Interviewer: The target is a plasmid stabilization system protein from Ferrimicrobium: MKQRVQPARYRVLAHPAIADDLAMLAGYGPQAVIAARKVLDDLAYARVTGKLLGSRYVTGDLTGYASVKFDVPGSPTRRFRLVYGDIDNETRGVLAIGVRDEHAIYRLALERLQTSNESSTADEF

The starting design is a 67-residue minibinder: SREERLLELFMFSLEFIKLLMSKFAENPDFTEFIEELAEEVRKIKSSEERREIFYEKIKEFLEKEEQ

Predicted complex (target, then binder):
Amino acid sequence: MKQRVQPARYRVLAHPAIADDLAMLAGYGPQAVIAARKVLDDLAYARVTGKLLGSRYVTGDLTGYASVKFDVPGSPTRRFRLVYGDIDNETRGVLAIGVRDEHAIYRLALERLQTSNESSTADEF
Amino acid sequence: SREERLLELFMFSLEFIKLLMSKFAENPDFTEFIEELAEEVRKIKSSEERREIFYEKIKEFLEKEEQ
């Protein structure tokens, strides 16, 4: 019943570096940005649940995070992914959006997630 | 708490993300601005500073366009 105004199931938040991801998506045309927007809405209204990620030798530990596949009209040979996680029972955090070039999107997500890595400042723990 | 620390990573609301998306569709200069900002931000070691500078500079850009 679209007609009834329902609150979203999840508050959706995103890492600020998503702005860079959106700039790259815009390079595939406006349809890429529109497709990503639909995925974000679907996440907020619980219309999609991504495939659970885990710990991989090549990408590292993304346990607790998930990946949503989406397609973009006009880019039929490209596979797109959005990586998110449930921060709590009511909040989903979007970590990265991009194309699947082997494992790059998952390594980027891990880099953005790490808060206590190496010489990083204490502001991350 | 762990949840509070994770929330610090995710500074953009869905409404702000949607605003950004509309600007990419309307303004080709915005794409270039974001790409250049991303390159400069990568040089900053503090994750918190990177996130804050992203938000501040994007806000500044958007405010200049409202004239």

Where do they meet?

Designer: A short binder strand pairs with the backbone of target A14, while binder helix 2 covers target L22, V33 and L40. Other binder helices reach target P16, D20 and I87. All structures and outcomes here are computed predictions, and real binding may differ.

Interviewer: Each round mutates the best design so far, the parent. First come L14V, E15D and M21I in helix 2. L14 touches target V12 and L40, E15 has no steady partner, and M21 meets target L22, V33, A36, R37 and L40. Will the target be bound less tightly?

Designer: Yes, far less tightly, by prediction. No reliable pose emerges, and the three effects cannot be separated.

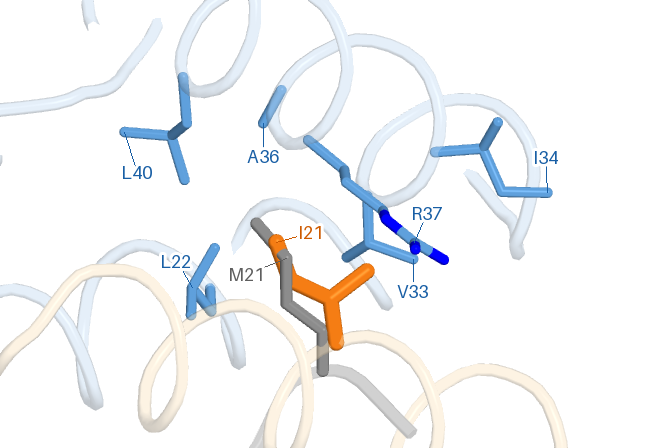
M21I, with the old side chain gray, the new one orange, and target residues including L22, V33 and L40 blue. These views use one predicted model apiece and draw its polar contacts as dashes; the text goes by what most predictions agree on, which may be fewer bonds.

Interviewer: K18 in helix 2 forms a salt bridge with target D41 but lies against the like-charged target R37. Does K18L compromise binding?

Designer: Yes, predicted binding suffers badly, and the binder cannot be placed with confidence. The salt bridge probably outweighs any repulsion.

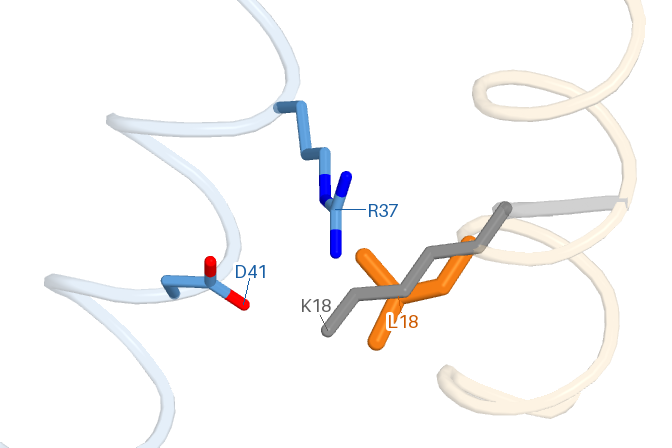
K18L beside target R37 and D41.

Interviewer: L7 in helix 1 rests on target I87. True or false: L7M makes a weaker binder.

Designer: True, it is predicted to be weaker. Methionine still touches I87, but binder F54 loses target P16 and A17. The more flexible chain may seat the binder less well.

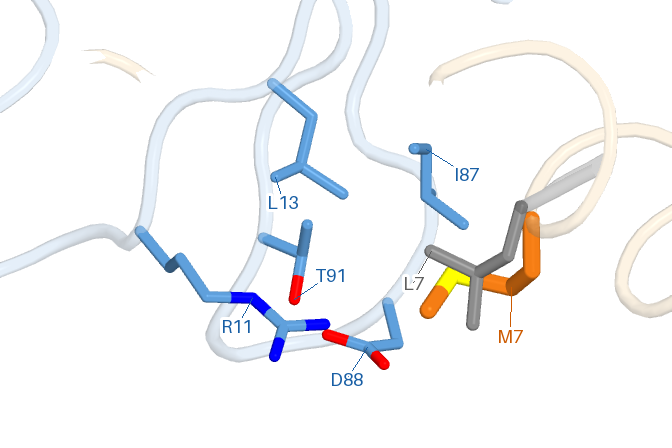
L7M near target L13 and I87.

Interviewer: L9, also in helix 1, touches target L113. What would you anticipate from L9I?

Designer: An improvement in predicted binding, so this becomes the parent. I9 keeps L113 and adds target T115, while binder L6 gains target I87. Branching nearer the backbone may fit this surface better.

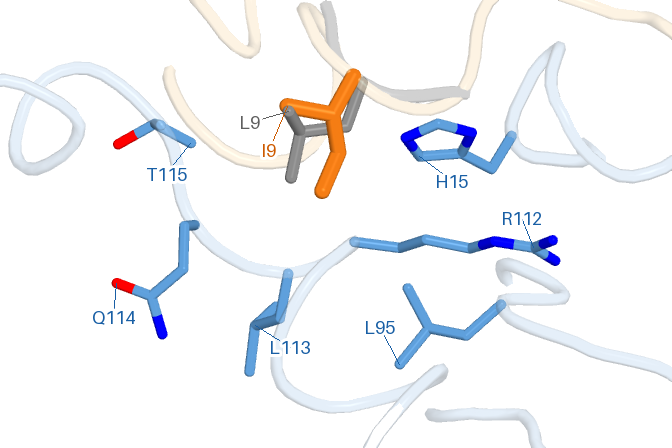
L9I near target H15, L113 and T115.

Interviewer: Next are K18L, S22R and I34L. K18 pairs with target D41, S22 in helix 2 has no steady contact, and I34 in helix 3 touches target A19 and A23. Is binding preserved, improved or reduced?

Designer: Greatly reduced in the prediction, with no dependable pose. K18L alone does likewise, so this says little about the other two.

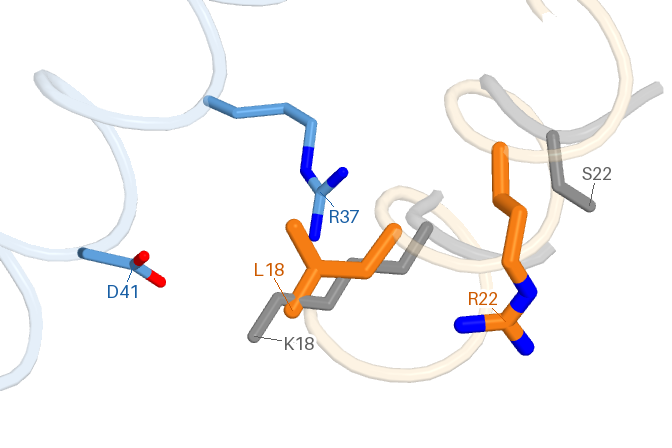
K18L and S22R with target R37 and D41.

Interviewer: L7 touches target I87, I17 in helix 2 touches target A14, and E35 in helix 3 has no regular partner. Will L7A, I17T and E35I loosen binding?

Designer: Yes, the modelled grip is looser. A7 lets go of I87, T17 only grazes target A14, I18 and L40, and I35 stays unengaged. Lost hydrophobic bulk at 7, 17 or both may be responsible.

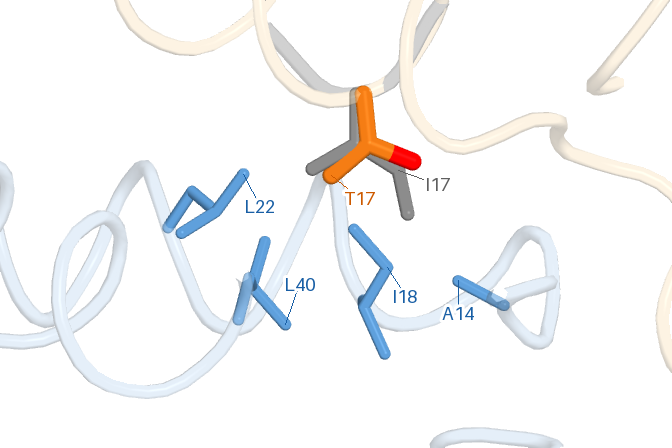
I17T near target A14, I18 and L40.

Interviewer: S13, in the binder's strand, just brushes target V12 and L13. Does S13F compromise binding relative to the parent?

Designer: Yes, severely, according to the prediction, which finds no convincing pose. A bulky ring may not fit beside the paired strands, so light contact need not mean spare room.

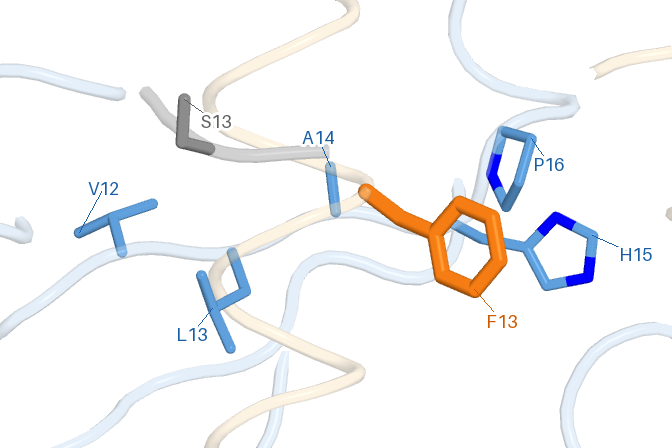
S13F laid onto the parent's pose, beside target V12, L13 and A14.

Interviewer: E3 in helix 1 leans on target I87. True or false: E3K weakens binding.

Designer: False; predicted binding barely shifts, and the parent stays. K3 trades I87 for a salt bridge with target D88, perhaps an even exchange.

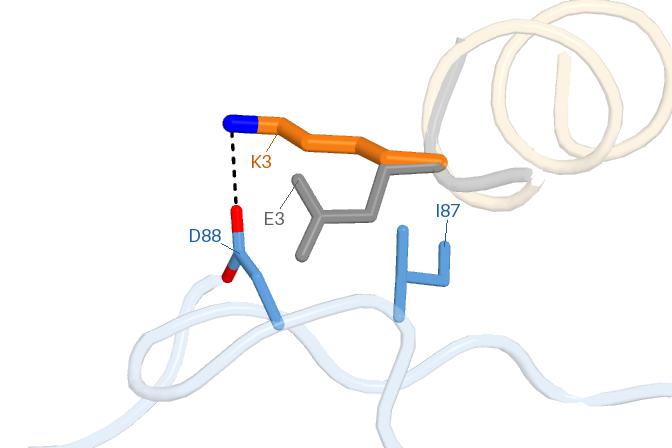
E3K with target I87 and D88.

Interviewer: M21 lies in the largely hydrophobic patch around target L22, V33 and L40. What would you expect from M21E?

Designer: A steep decline in computed binding. E21 forms a salt bridge with target R37 but loses target A36 and L40, and binder R42 loses its bridge to target D20. Burying a charge probably costs more than the new pairing repays.

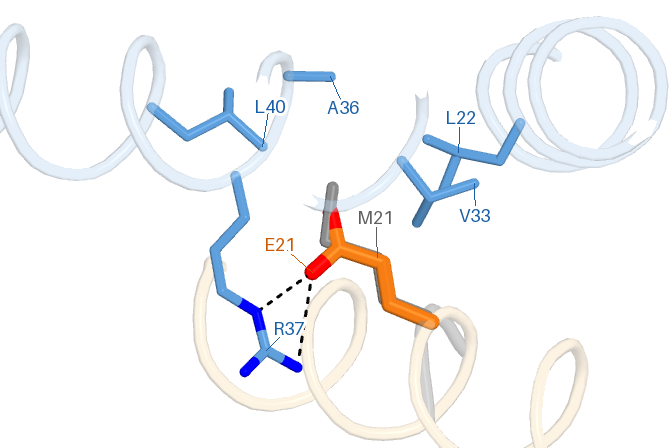
M21E among target L22, V33 and R37.

Interviewer: Now M11A, E32K and S47N. Strand residue M11 bonds to target A14 and covers target P16, E32 in helix 3 lacks a steady partner, and S47 in helix 4 skims target Q114 and T115. Is binding preserved, improved or reduced?

Designer: Sharply reduced, as modelled. A11 keeps both contacts, K32 stays free, and N47 hydrogen-bonds to target S116. Binder R51 loses target H15, but the contacts do not single out a cause.

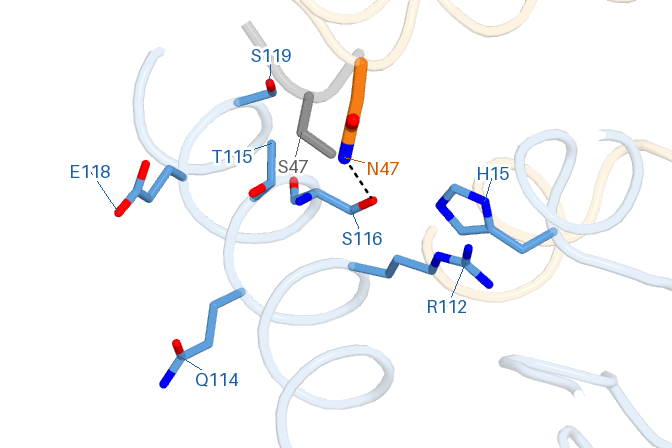
S47N near target Q114, T115 and S116.

Interviewer: R51 in helix 4 lies against target H15 and P16 and hydrogen-bonds to the backbone of target Q114. Will the target be held less tightly after R51E?

Designer: Yes, much less tightly in the model. E51 scarcely reaches target H15 and S116. Glutamate is shorter and cannot donate that hydrogen bond, which probably explains the loss.

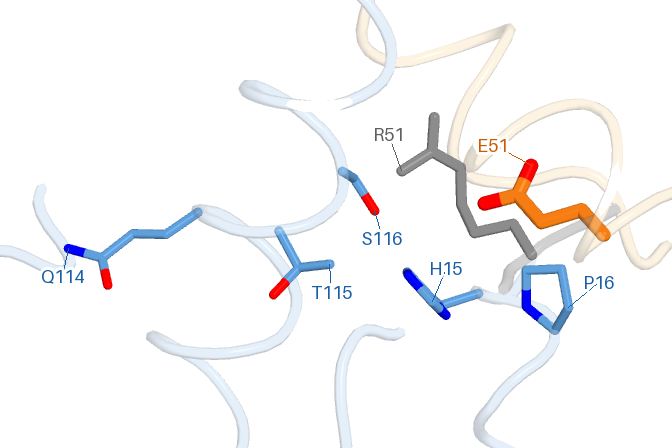
R51E beside target H15, P16 and Q114.

Interviewer: E3 touches target I87, I17 touches target A14, and S22 has no lasting contact. Do E3K, I17L and S22R together compromise binding?

Designer: No, they are a predicted improvement, and all three enter the parent. K3 pairs with target D88, L17 reaches target A14, I18 and L40, and R22 stays unengaged. Binder V41 also gains target F125. Leucine's broader packing is a plausible reason, though this round does not isolate it.

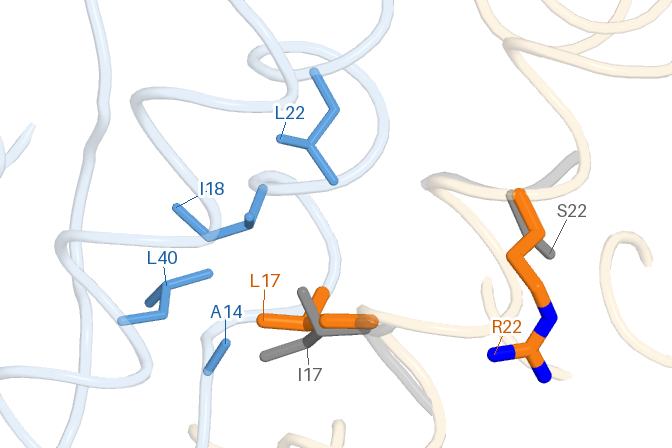
I17L and S22R with target A14, I18 and L40.

Interviewer: M11 covers target P16, F24 in helix 2 meets target L22, A23 and A26, and R51 now contacts target H15, P16 and E124. True or false: M11D, F24L and R51I make a weaker binder.

Designer: True, far weaker by prediction. D11 keeps its backbone bond but loses P16, I51 retains only P16, and L24 keeps its partners. Thinner packing around target H15 and P16 may matter, but any of the three could contribute.

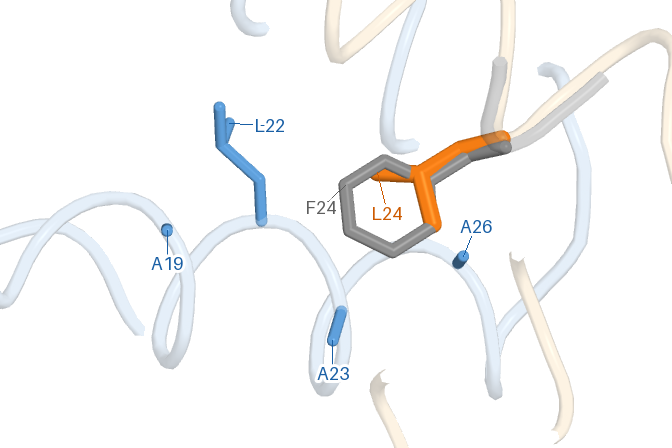
F24L beside target L22, A23 and A26.

Interviewer: L7 sits on target I87, K18 bridges to target D41, and Y55 in helix 4 makes no steady contact. What would you anticipate from L7K, K18L and Y55D?

Designer: A large decline in predicted binding, with no trustworthy pose. K18L could account for that alone, so the two new charges cannot be judged.

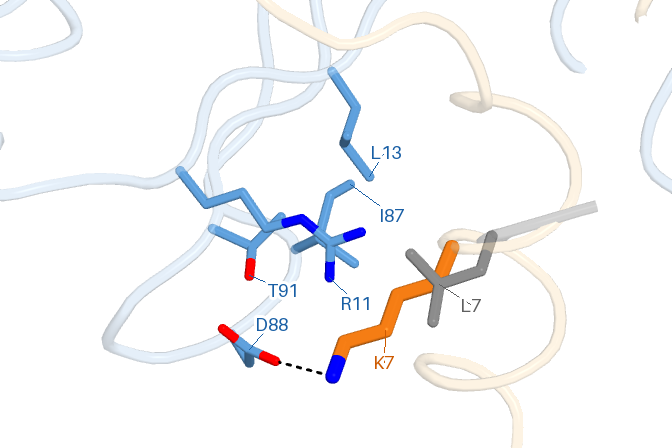
L7K near target L13, I87 and D88.

Interviewer: In this parent, S47 hydrogen-bonds to target E124. Is binding preserved, improved or reduced following S47E?

Designer: It is predicted to be much reduced. E47 bonds to target H15 and touches target R112, but the binder loses contacts with target A26, A23 and F125. A negative charge near the target's acidic tail may shift the fit.

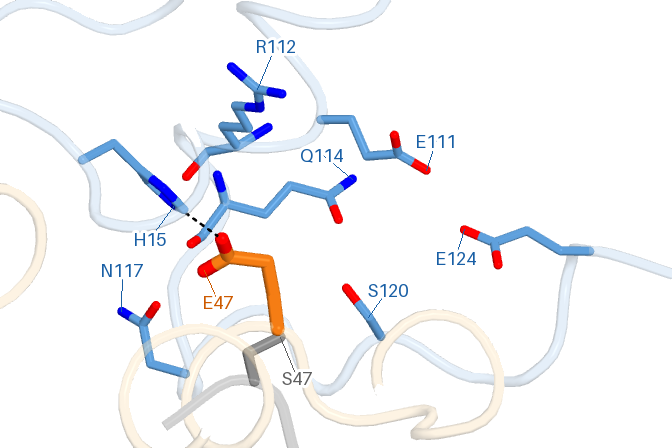
S47E near target H15, R112 and E124.

Interviewer: M21 now touches target L22, V33 and R37. Will M21I alone loosen the hold?

Designer: No, it is expected to tighten it, and it is carried forward. I21 keeps those partners, and binder F24 gains target V33. The stiffer hydrophobic chain may help its neighbor settle. The first round's loss therefore probably reflects the accompanying mutations or the different parent.

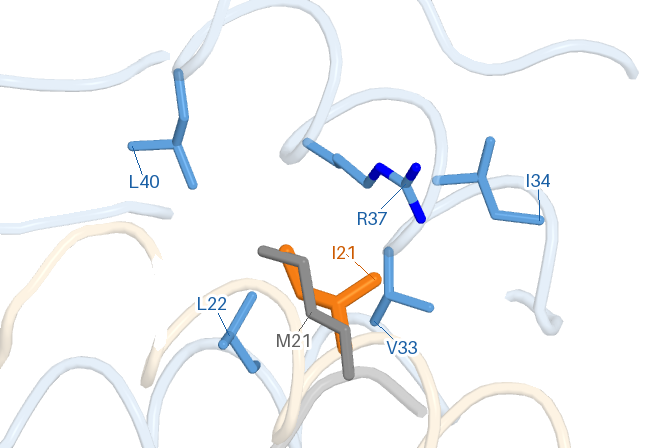
M21I among target L22, V33 and R37.

Interviewer: M11 bonds to the backbone of target A14 and rests on target P16. Does M11A by itself compromise binding?

Designer: Yes, heavily, in the prediction. A11 keeps both contacts, yet binder R51 again loses target H15. Methionine's bulk may support the surrounding packing, though the contacts only partly explain so large a drop.

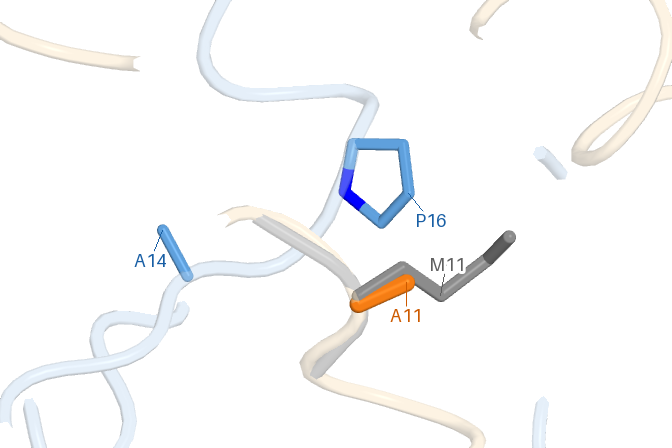
M11A beside target A14 and P16.

Interviewer: In helix 4, S47 brushes target T115, S119 and F125, R50 engages target D123, E124 and F125, and F54 touches target P16, A19 and F125. True or false: S47N, R50K and F54M weaken binding.

Designer: True, modelled binding is far weaker. N47 bonds to the backbone of target T115, but K50 disengages, M54 keeps only P16, and binder R42 loses target D20. Losing arginine's hydrogen bonds and the aromatic ring may both hurt, though no mutation is isolated.

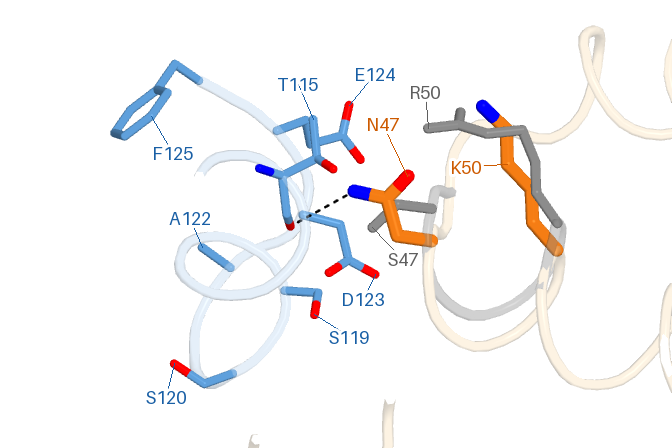
S47N and R50K near target T115, D123, E124 and F125.

Interviewer: Which design comes out best?

Designer: The one carrying E3K, L9I, I17L, M21I and S22R. Its interface is confidently modelled, and it is predicted to bind far better than the start: SRKERLLEIFMFSLEFLKLLIRKFAENPDFTEFIEELAEEVRKIKSSEERREIFYEKIKEFLEKEEQ

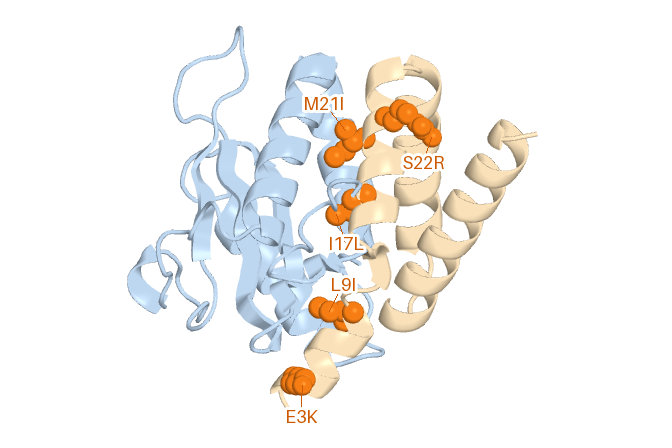
The final complex, with the target pale blue, the binder pale orange and side chains that differ from the start as orange spheres.

Interviewer: What does this target want from a binder?

Designer: The predictions favor backbone pairing with target V12 and A14, surrounded by hydrophobic packing. On the binder, that means F10 tucked among target L13, I87 and L95, leucine at 7 and 14, isoleucine at 9 and 21, methionine at 11 and a small residue at 13. L17, F24 and F54 extend the packing, though the evidence for them comes from combined mutations.

They also favor positive binder residues at the edges: K18 for target D41, R42 for target D20, R50 for the acidic tail, and R51 against target H15 and P16. They argue against losing K18 or R51, trimming M11, putting a ring at 13, or placing glutamate at 21 or 47, even when that brings a new polar contact.